# Editing a nanobody against a DUF2922 protein

The starting design is a nanobody (VHH) that sets its three CDR loops against strand and helix surfaces of its target, a DUF2922 domain-containing protein from an unclassified Leeuwenhoekiella. All structures and outcomes here are model predictions, untested by experiment.

Starting design: EVQLVESGGGLVRAGGSLRLSCAASLRINWYLIQVMGWFRQDPGKEREFVAAIKRWDGKTSYPDSVKGRFTISKDNARNAVYLQMNNLKPEDTAVYYCAVSESNTFNSDKFDYWGQGTQVTVSS

Target: MKNYIVFFLKSDGTSDSTSADYITLKDFDSFPTKSELIKSAIEKIGSSNGRIRFKGISGIIEVSEEDLNNWKQ

Here is the predicted structure of the unmutated complex.
Amino acid sequence: MKNYIVFFLKSDGTSDSTSADYITLKDFDSFPTKSELIKSAIEKIGSSNGRIRFKGISGIIEVSEEDLNNWKQ
Amino acid sequence: EVQLVESGGGLVRAGGSLRLSCAASLRINWYLIQVMGWFRQDPGKEREFVAAIKRWDGKTSYPDSVKGRFTISKDNARNAVYLQMNNLKPEDTAVYYCAVSESNTFNSDKFDYWGQGTQVTVSS
């Protein structure tokens, strides 16, 4: 079982700004597919009236359960 | 205080069918949820695993006692999970609980958020 932090980029189309965000994945038995990562990131962005858009996965790191728990604080 | 709300329980004759639904609380960070499932508990017994589904790849798990009769399904857009129960037997009588997990495993000990339960009663 492996844990990950996945970093992604998002943009505000009305302000032409780009920012980073992340999702956490807990207790995976195999590396997640790109499609799963994108779906999860888009869900975290949520409803934005189309203003905030997913721009790409920028990084993935494997982390221990302890480090993941400390990260989520 | 995350709330999951079950519905669709009730009284049904043996051989009948019921469909349980689970509605999500807005207080859950749903982008973290990896597994959704159903459990049941008879009076005086420990809670029993009934069905689970992985949110993104759709893999499912069932114990032999319900396999072939019960089907778990999901609607990710609504953050909802369903249990179709067919060919119900008196031994299926129990309180049924919806539960979700941030862990990508079917391990019953890893479920983080639980509903209040809905009664299912199967009469002879």
């Amino acid at each position: 079982m492996k844990n990950y932090i996945v970093f992604f980029l998002k943009s505000d189309g009305t302000s032409d700004s780009t920012s980073a965000d992340y999702i956490t994945l807990k207790d995976f038995d195999s590396f997640p597919t790109k499609s799963e990562l994108i779906k999860s990131a888009i869900e975290k962005i949520g409803s934005s009236n189309g203003r905030i858009r997913f721009k790409g996965i920028s990084g993935i790191i494997e982390v221990s359960e302890e480090d993941l728990n400390n990260w989520k604080q | 205080e995350v709330q999951l709300v079950e519905s669709g329980g009730g009284l049904v004759r043996a051989g009948g069918s019921l469909r349980l639904s689970c509605a999500a609380s807005l207080r859950i960070n749903w982008y973290l949820i990896q597994v959704m499932g159903w459990f049941r508990q008879d009076p005086g017994k420990e809670r029993e695993f009934v069905a689970a589904i992985k949110r993104w790849d759709g893999k499912t798990s069932y114990p032999d006692s319900v396999k072939g009769r019960f089907t778990i399904s999901k609607d990710n857009a609504r953050n909802a999970v369903y249990l179709q129960m067919n060919n119900l037997k008196p031994e299926d009588t129990a309180v049924y609980y919806c539960a979700v997990s941030e862990s990508n495993t079917f391990n019953s000990d890893k479920f983080d958020y639980w509903g209040q339960g809905t009664q299912v009663t199967v009469s002879s």

Numbering is sequential along each chain, without an antibody scheme. In CDR1, Tyr31 rests on target Glu43 and Lys44, and Gln34 on target Phe28. In CDR2, Arg55 pairs with target Glu43, Trp56 lies along the same helix, and Asp57 sits near the like-charged target Glu36. In CDR3, Glu102 pairs with target Lys72, while Ser103 and Asn104 hydrogen-bond to a target strand.

Each design edits the best nanobody so far, called the reference.

## Design 1

What does changing tryptophan 30 to isoleucine do?

Prediction: The design ranks far lower. Trp30, in CDR1, only grazes target Glu43, yet the edited nanobody has no reliable placement. So light a contact does not explain the loss.

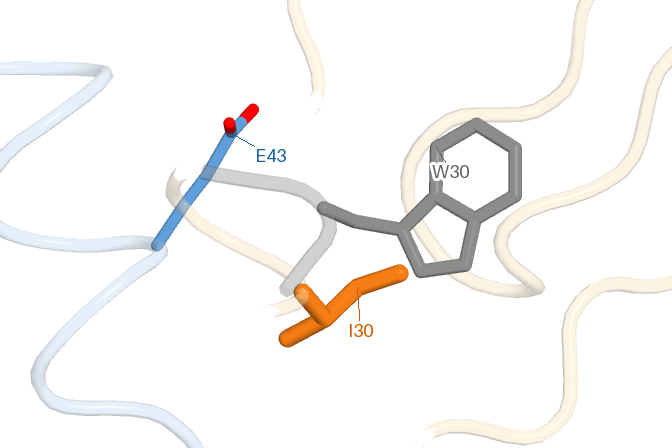
Tryptophan 30 (gray) to isoleucine (orange), with target Glu43 (blue). The close-ups each come from a single predicted structure, whose polar contacts are dashed; the text goes by what most predictions agree on, which may be fewer bonds.

## Design 2

How does asparagine 104 to isoleucine fare with lysine 110 to arginine?

Prediction: The pair is predicted to diminish binding sharply. In CDR3, Asn104 bonds backbone to backbone with target Lys26 and leans on target Phe28, while Lys110 brushes target Asp27. No convincing complex emerges afterward, and either edit could be responsible.

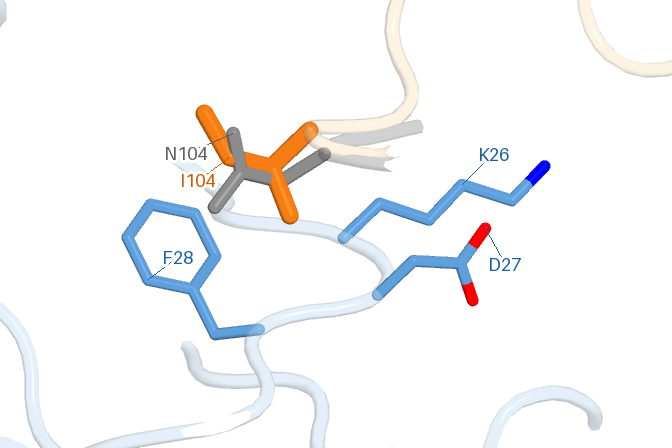
Asparagine 104 to isoleucine, with target Lys26, Asp27 and Phe28.

## Design 3

What follows from glutamate 102 to aspartate plus lysine 110 to serine?

Prediction: This design underperforms badly in silico. The reference has Glu102 in a salt bridge with target Lys72 and Lys110 skimming target Asp27; the edited nanobody cannot be placed reliably. Aspartate may be too short for the bridge, but the edits' effects cannot be separated.

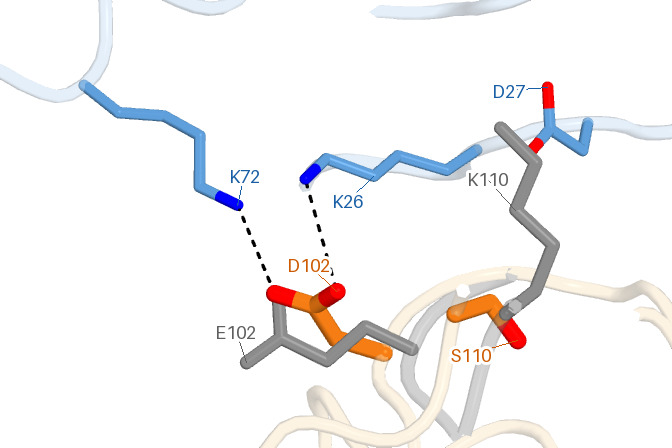
Glutamate 102 to aspartate and lysine 110 to serine, with target Lys26, Asp27 and Lys72.

## Design 4

What about glutamate 102 to phenylalanine?

Prediction: The edit is predicted to be very harmful. An uncharged ring cannot form the salt bridge to target Lys72, and the nanobody's position becomes uncertain. That charge pair probably helps anchor CDR3.

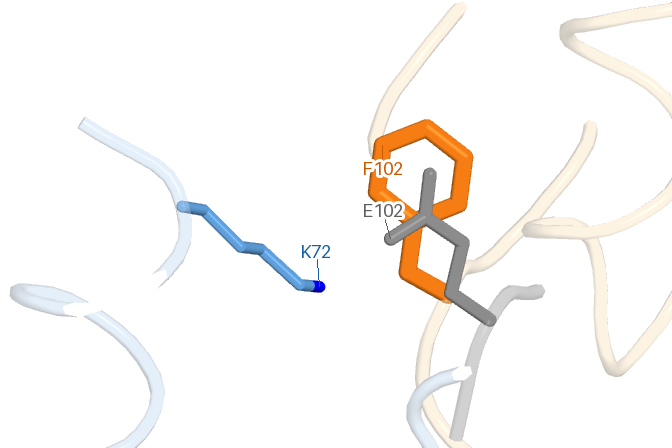
Glutamate 102 to phenylalanine, with target Lys72.

## Design 5

How does tryptophan 30 to isoleucine fare with glutamine 34 to arginine?

Prediction: The design ranks higher and becomes the reference, carrying both CDR1 edits forward. Ile30 grazes target Glu43, as tryptophan does. Arg34 keeps glutamine's contact with target Phe28 and adds a hydrogen bond to the backbone of target Thr24. Elsewhere, binder Lys110 gains a salt bridge with target Glu65.

Only the arginine distinguishes this from design 1, so it accounts for the recovery, plausibly through its longer reach.

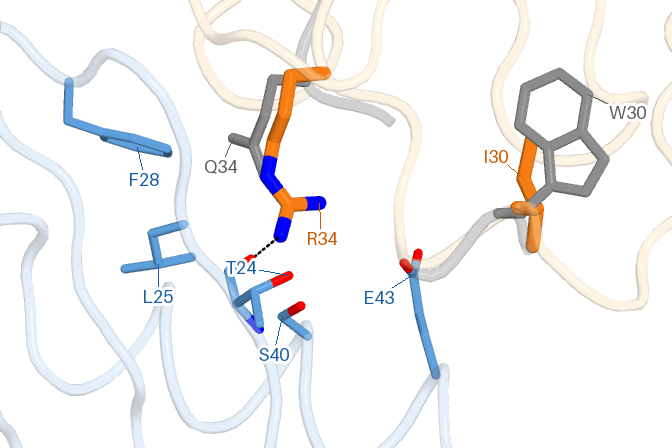
Glutamine 34 to arginine and tryptophan 30 to isoleucine, with target Thr24, Leu25, Phe28, Ser40 and Glu43.

## Design 6

What does changing tryptophan 56 to histidine do?

Prediction: The edit is predicted to boost binding, and it joins the reference. Before the edit, Trp56 in CDR2 lies against target Phe28, Glu36 and Ser40. His56 nestles against target Glu36, Lys39 and Ser40, hydrogen-bonds to target Glu36 and Glu43, and makes a backbone hydrogen bond with target Lys39. Binder Arg34 also gains a salt bridge to target Glu36 and a hydrogen bond to target Ser40.

A smaller, more polar ring seems to suit this charged helix, and may leave room for the arginine.

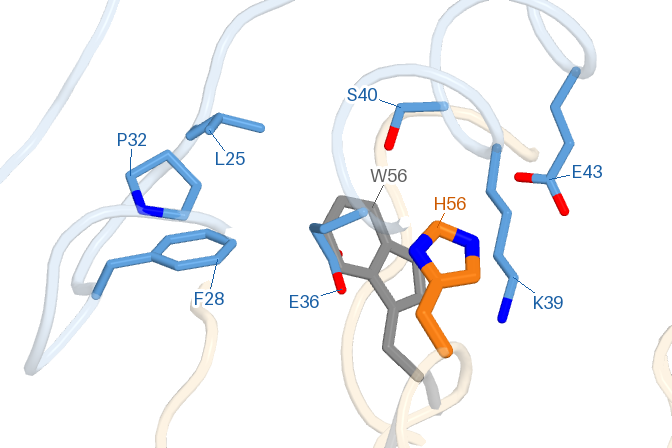
Tryptophan 56 to histidine, with target residues including Phe28, Glu36, Lys39, Ser40 and Glu43.

## Design 7

What is the effect of leucine 32 to phenylalanine?

Prediction: The nanobody is predicted to bind more weakly. Either CDR1 side chain only brushes target Thr24. Binder Tyr31 gains contact with target Ile23, and binder Thr105 with target Met1, leaving the decline unexplained.

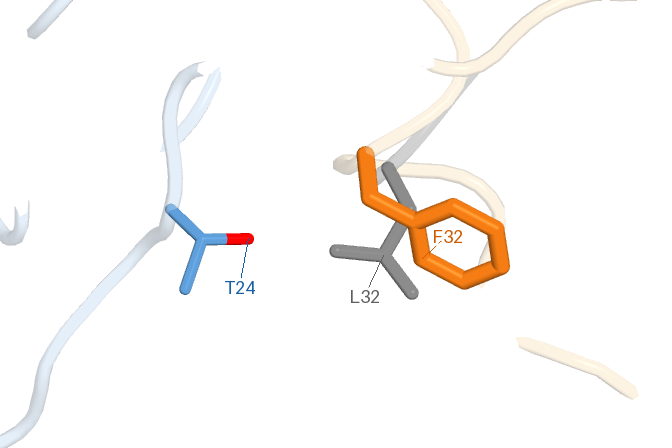
Leucine 32 to phenylalanine, with target Thr24.

## Design 8

What follows from isoleucine 28 to aspartate plus arginine 34 to glutamine?

Prediction: The design ranks far lower. Binder Ile28, in CDR1, has no lasting target contact, whereas Arg34 engages target Thr24, Leu25, Phe28, Glu36 and Ser40. The edited nanobody finds no dependable placement. Losing the arginine's network is a likely cause, though the new charge at position 28 may also disturb the loop.

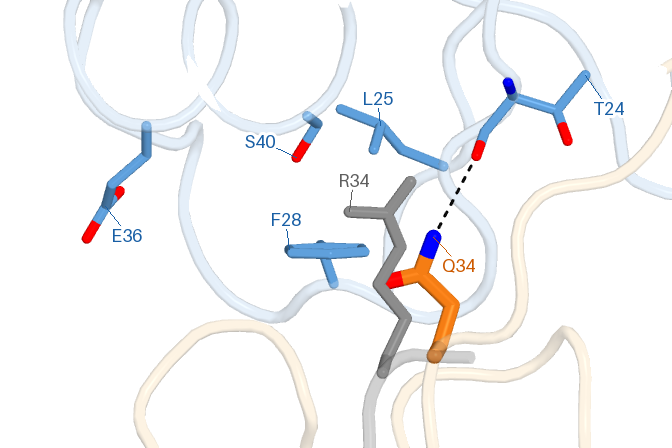
Arginine 34 to glutamine, with target Thr24, Leu25, Phe28, Glu36 and Ser40.

## Design 9

How does arginine 34 to lysine compare?

Prediction: The edit is predicted to be harmless, with no clear gain, so the reference keeps arginine. Lys34 loses target Thr24 and Leu25 but retains the packing on target Phe28, the salt bridge to Glu36 and the hydrogen bond to Ser40. Binder His56 adds packing against target Glu43. A long, positive side chain appears to be what counts.

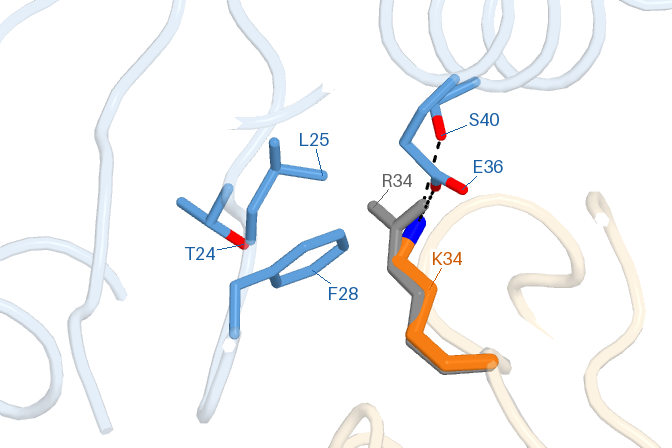
Arginine 34 to lysine, with target Thr24, Leu25, Phe28, Glu36 and Ser40.

## Design 10

What happens with tyrosine 31 to valine and arginine 55 to tyrosine?

Prediction: Together they are predicted to diminish binding greatly. In the reference, Tyr31 rests on target Glu43 and Lys44, and Arg55 forms a salt bridge with that same glutamate. Afterward, no reliable complex is found. The lost charge is a plausible cause, but this design does not isolate it.

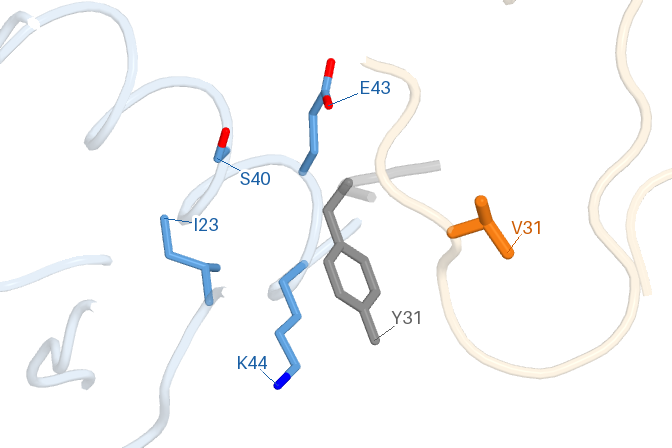
Tyrosine 31 to valine, overlaid on the reference's pose, with target Ile23, Ser40, Glu43 and Lys44.

## Design 11

How does arginine 34 to tyrosine compare?

Prediction: It underperforms by a wide margin in silico. Tyr34 keeps the contacts with target Thr24, Leu25 and Phe28 but loses those with Glu36 and Ser40. Binder His56 gains a hydrogen bond to target Ser40 yet lets go of target Glu36, which now lies near binder Asp57. Without a positive charge at position 34, these acids probably repel each other.

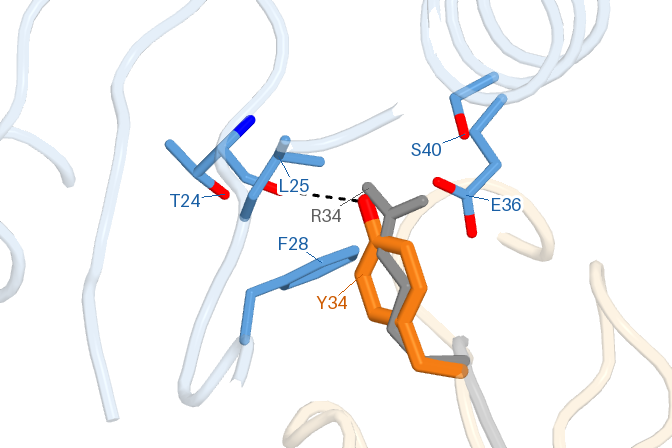
Arginine 34 to tyrosine, with target Thr24, Leu25, Phe28, Glu36 and Ser40.

## Design 12

What does changing arginine 55 to serine do?

Prediction: The nanobody is predicted to bind far more weakly. Short, neutral serine cannot replace the salt bridge to target Glu43, and no trustworthy placement remains. This single edit suggests that Arg55 anchors CDR2.

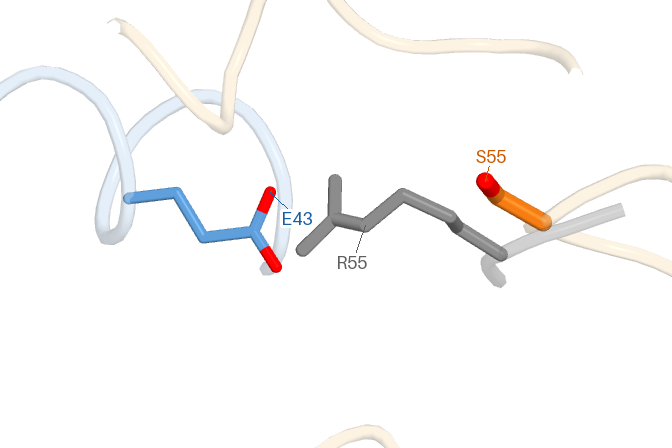
Arginine 55 to serine, with target Glu43.

## Design 13

What follows from tyrosine 31 to phenylalanine plus serine 103 to threonine?

Prediction: The pair is predicted to be very harmful. Tyr31 lies against target Glu43 and Lys44, while binder Ser103 touches and hydrogen-bonds to target Asp27. With both edited, the binding arrangement is unresolved. Threonine's extra methyl may crowd the strand, but neither edit is tested alone.

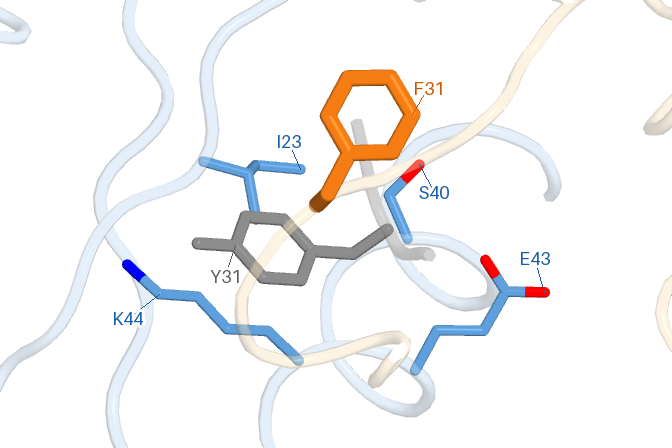
Tyrosine 31 to phenylalanine, overlaid on the reference's pose, with target Ile23, Ser40, Glu43 and Lys44.

## Design 14

What is the effect of asparagine 104 to serine?

Prediction: The design ranks far lower. Ser104 preserves both the backbone hydrogen bond with target Lys26 and the contact with target Phe28, and binder Thr105 newly meets target Met1. These contacts do not account for the drop; asparagine may help shape CDR3.

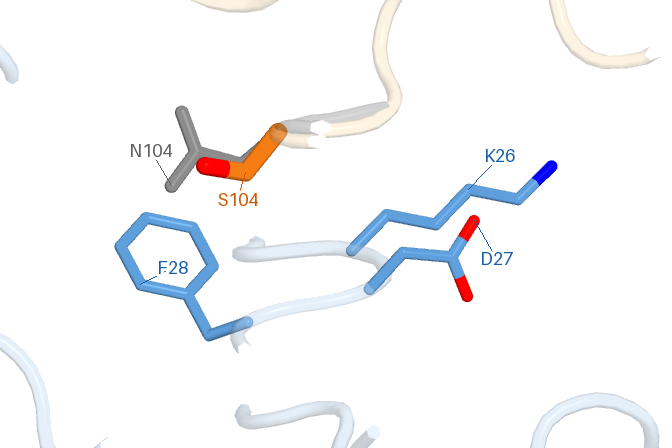
Asparagine 104 to serine, with target Lys26, Asp27 and Phe28.

## Design 15

What happens with tyrosine 31 to serine and serine 103 to glycine?

Prediction: The design ranks about level, and neither edit is kept. Ser31 still meets target Glu43 and Lys44. Gly103 gives up the hydrogen bond to target Asp27, only skimming it and target Lys26. New packing of binder Thr105 on target Met1 and binder Lys110 on target Asp27 may compensate.

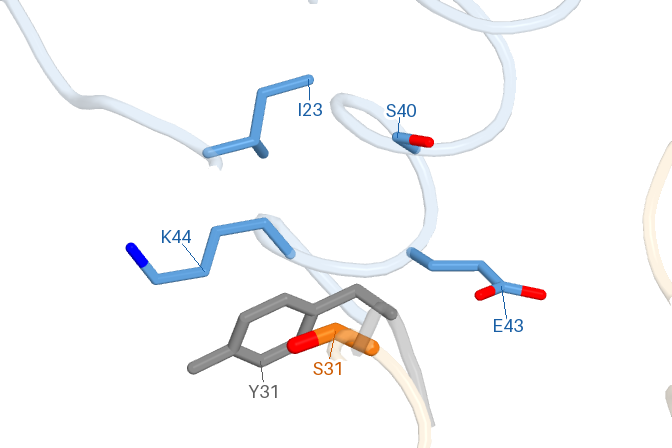
Tyrosine 31 to serine, with target Ile23, Ser40, Glu43 and Lys44.

## Design 16

What about tyrosine 31 to glutamate?

Prediction: The edit is predicted to be harmless but no real help, so the reference stands. Glu31 rests on target Glu43 and Lys44 as tyrosine does, suggesting that this contact needs no aromatic ring.

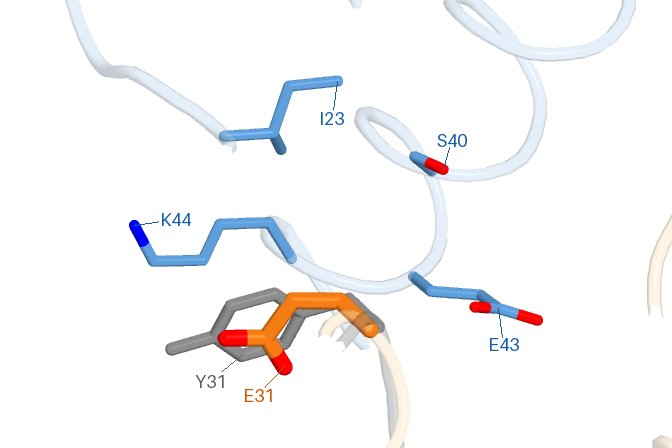
Tyrosine 31 to glutamate, with target Ile23, Ser40, Glu43 and Lys44.

## What this target wants from a binder

The best overall is design 6, which carries tryptophan 30 to isoleucine, glutamine 34 to arginine and tryptophan 56 to histidine. It ranks far higher than the start, and its interface is predicted with moderate confidence.

Final design: EVQLVESGGGLVRAGGSLRLSCAASLRINIYLIRVMGWFRQDPGKEREFVAAIKRHDGKTSYPDSVKGRFTISKDNARNAVYLQMNNLKPEDTAVYYCAVSESNTFNSDKFDYWGQGTQVTVSS

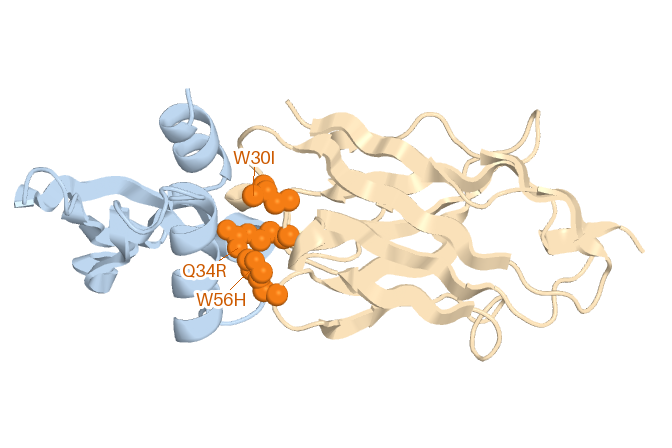
The final complex, with the target pale blue, the binder pale orange and the side chains that differ from the start as orange spheres.

The predictions favor positive and polar side chains facing the target's helix. Binder position 34 does best with arginine or lysine, linking target Phe28 to Glu36 and Ser40. Position 55 favors arginine opposite target Glu43, and position 56 prefers histidine, which hydrogen-bonds to both glutamates, over tryptophan.

In CDR3, they favor Glu102 opposite target Lys72 and Asn104 beside target Lys26 and Phe28. Binder Ser103 and Lys110 both engage target Asp27 in the final model, the lysine through a salt bridge. Binder position 31 is more permissive, accepting glutamate, or serine alongside glycine at 103.

The predictions argue against removing the charge at binder positions 34, 55 or 102, replacing Asn104, putting phenylalanine at 32, or combining Phe31 with Thr103. Ile30 fares well only in designs that also have a positive side chain at 34.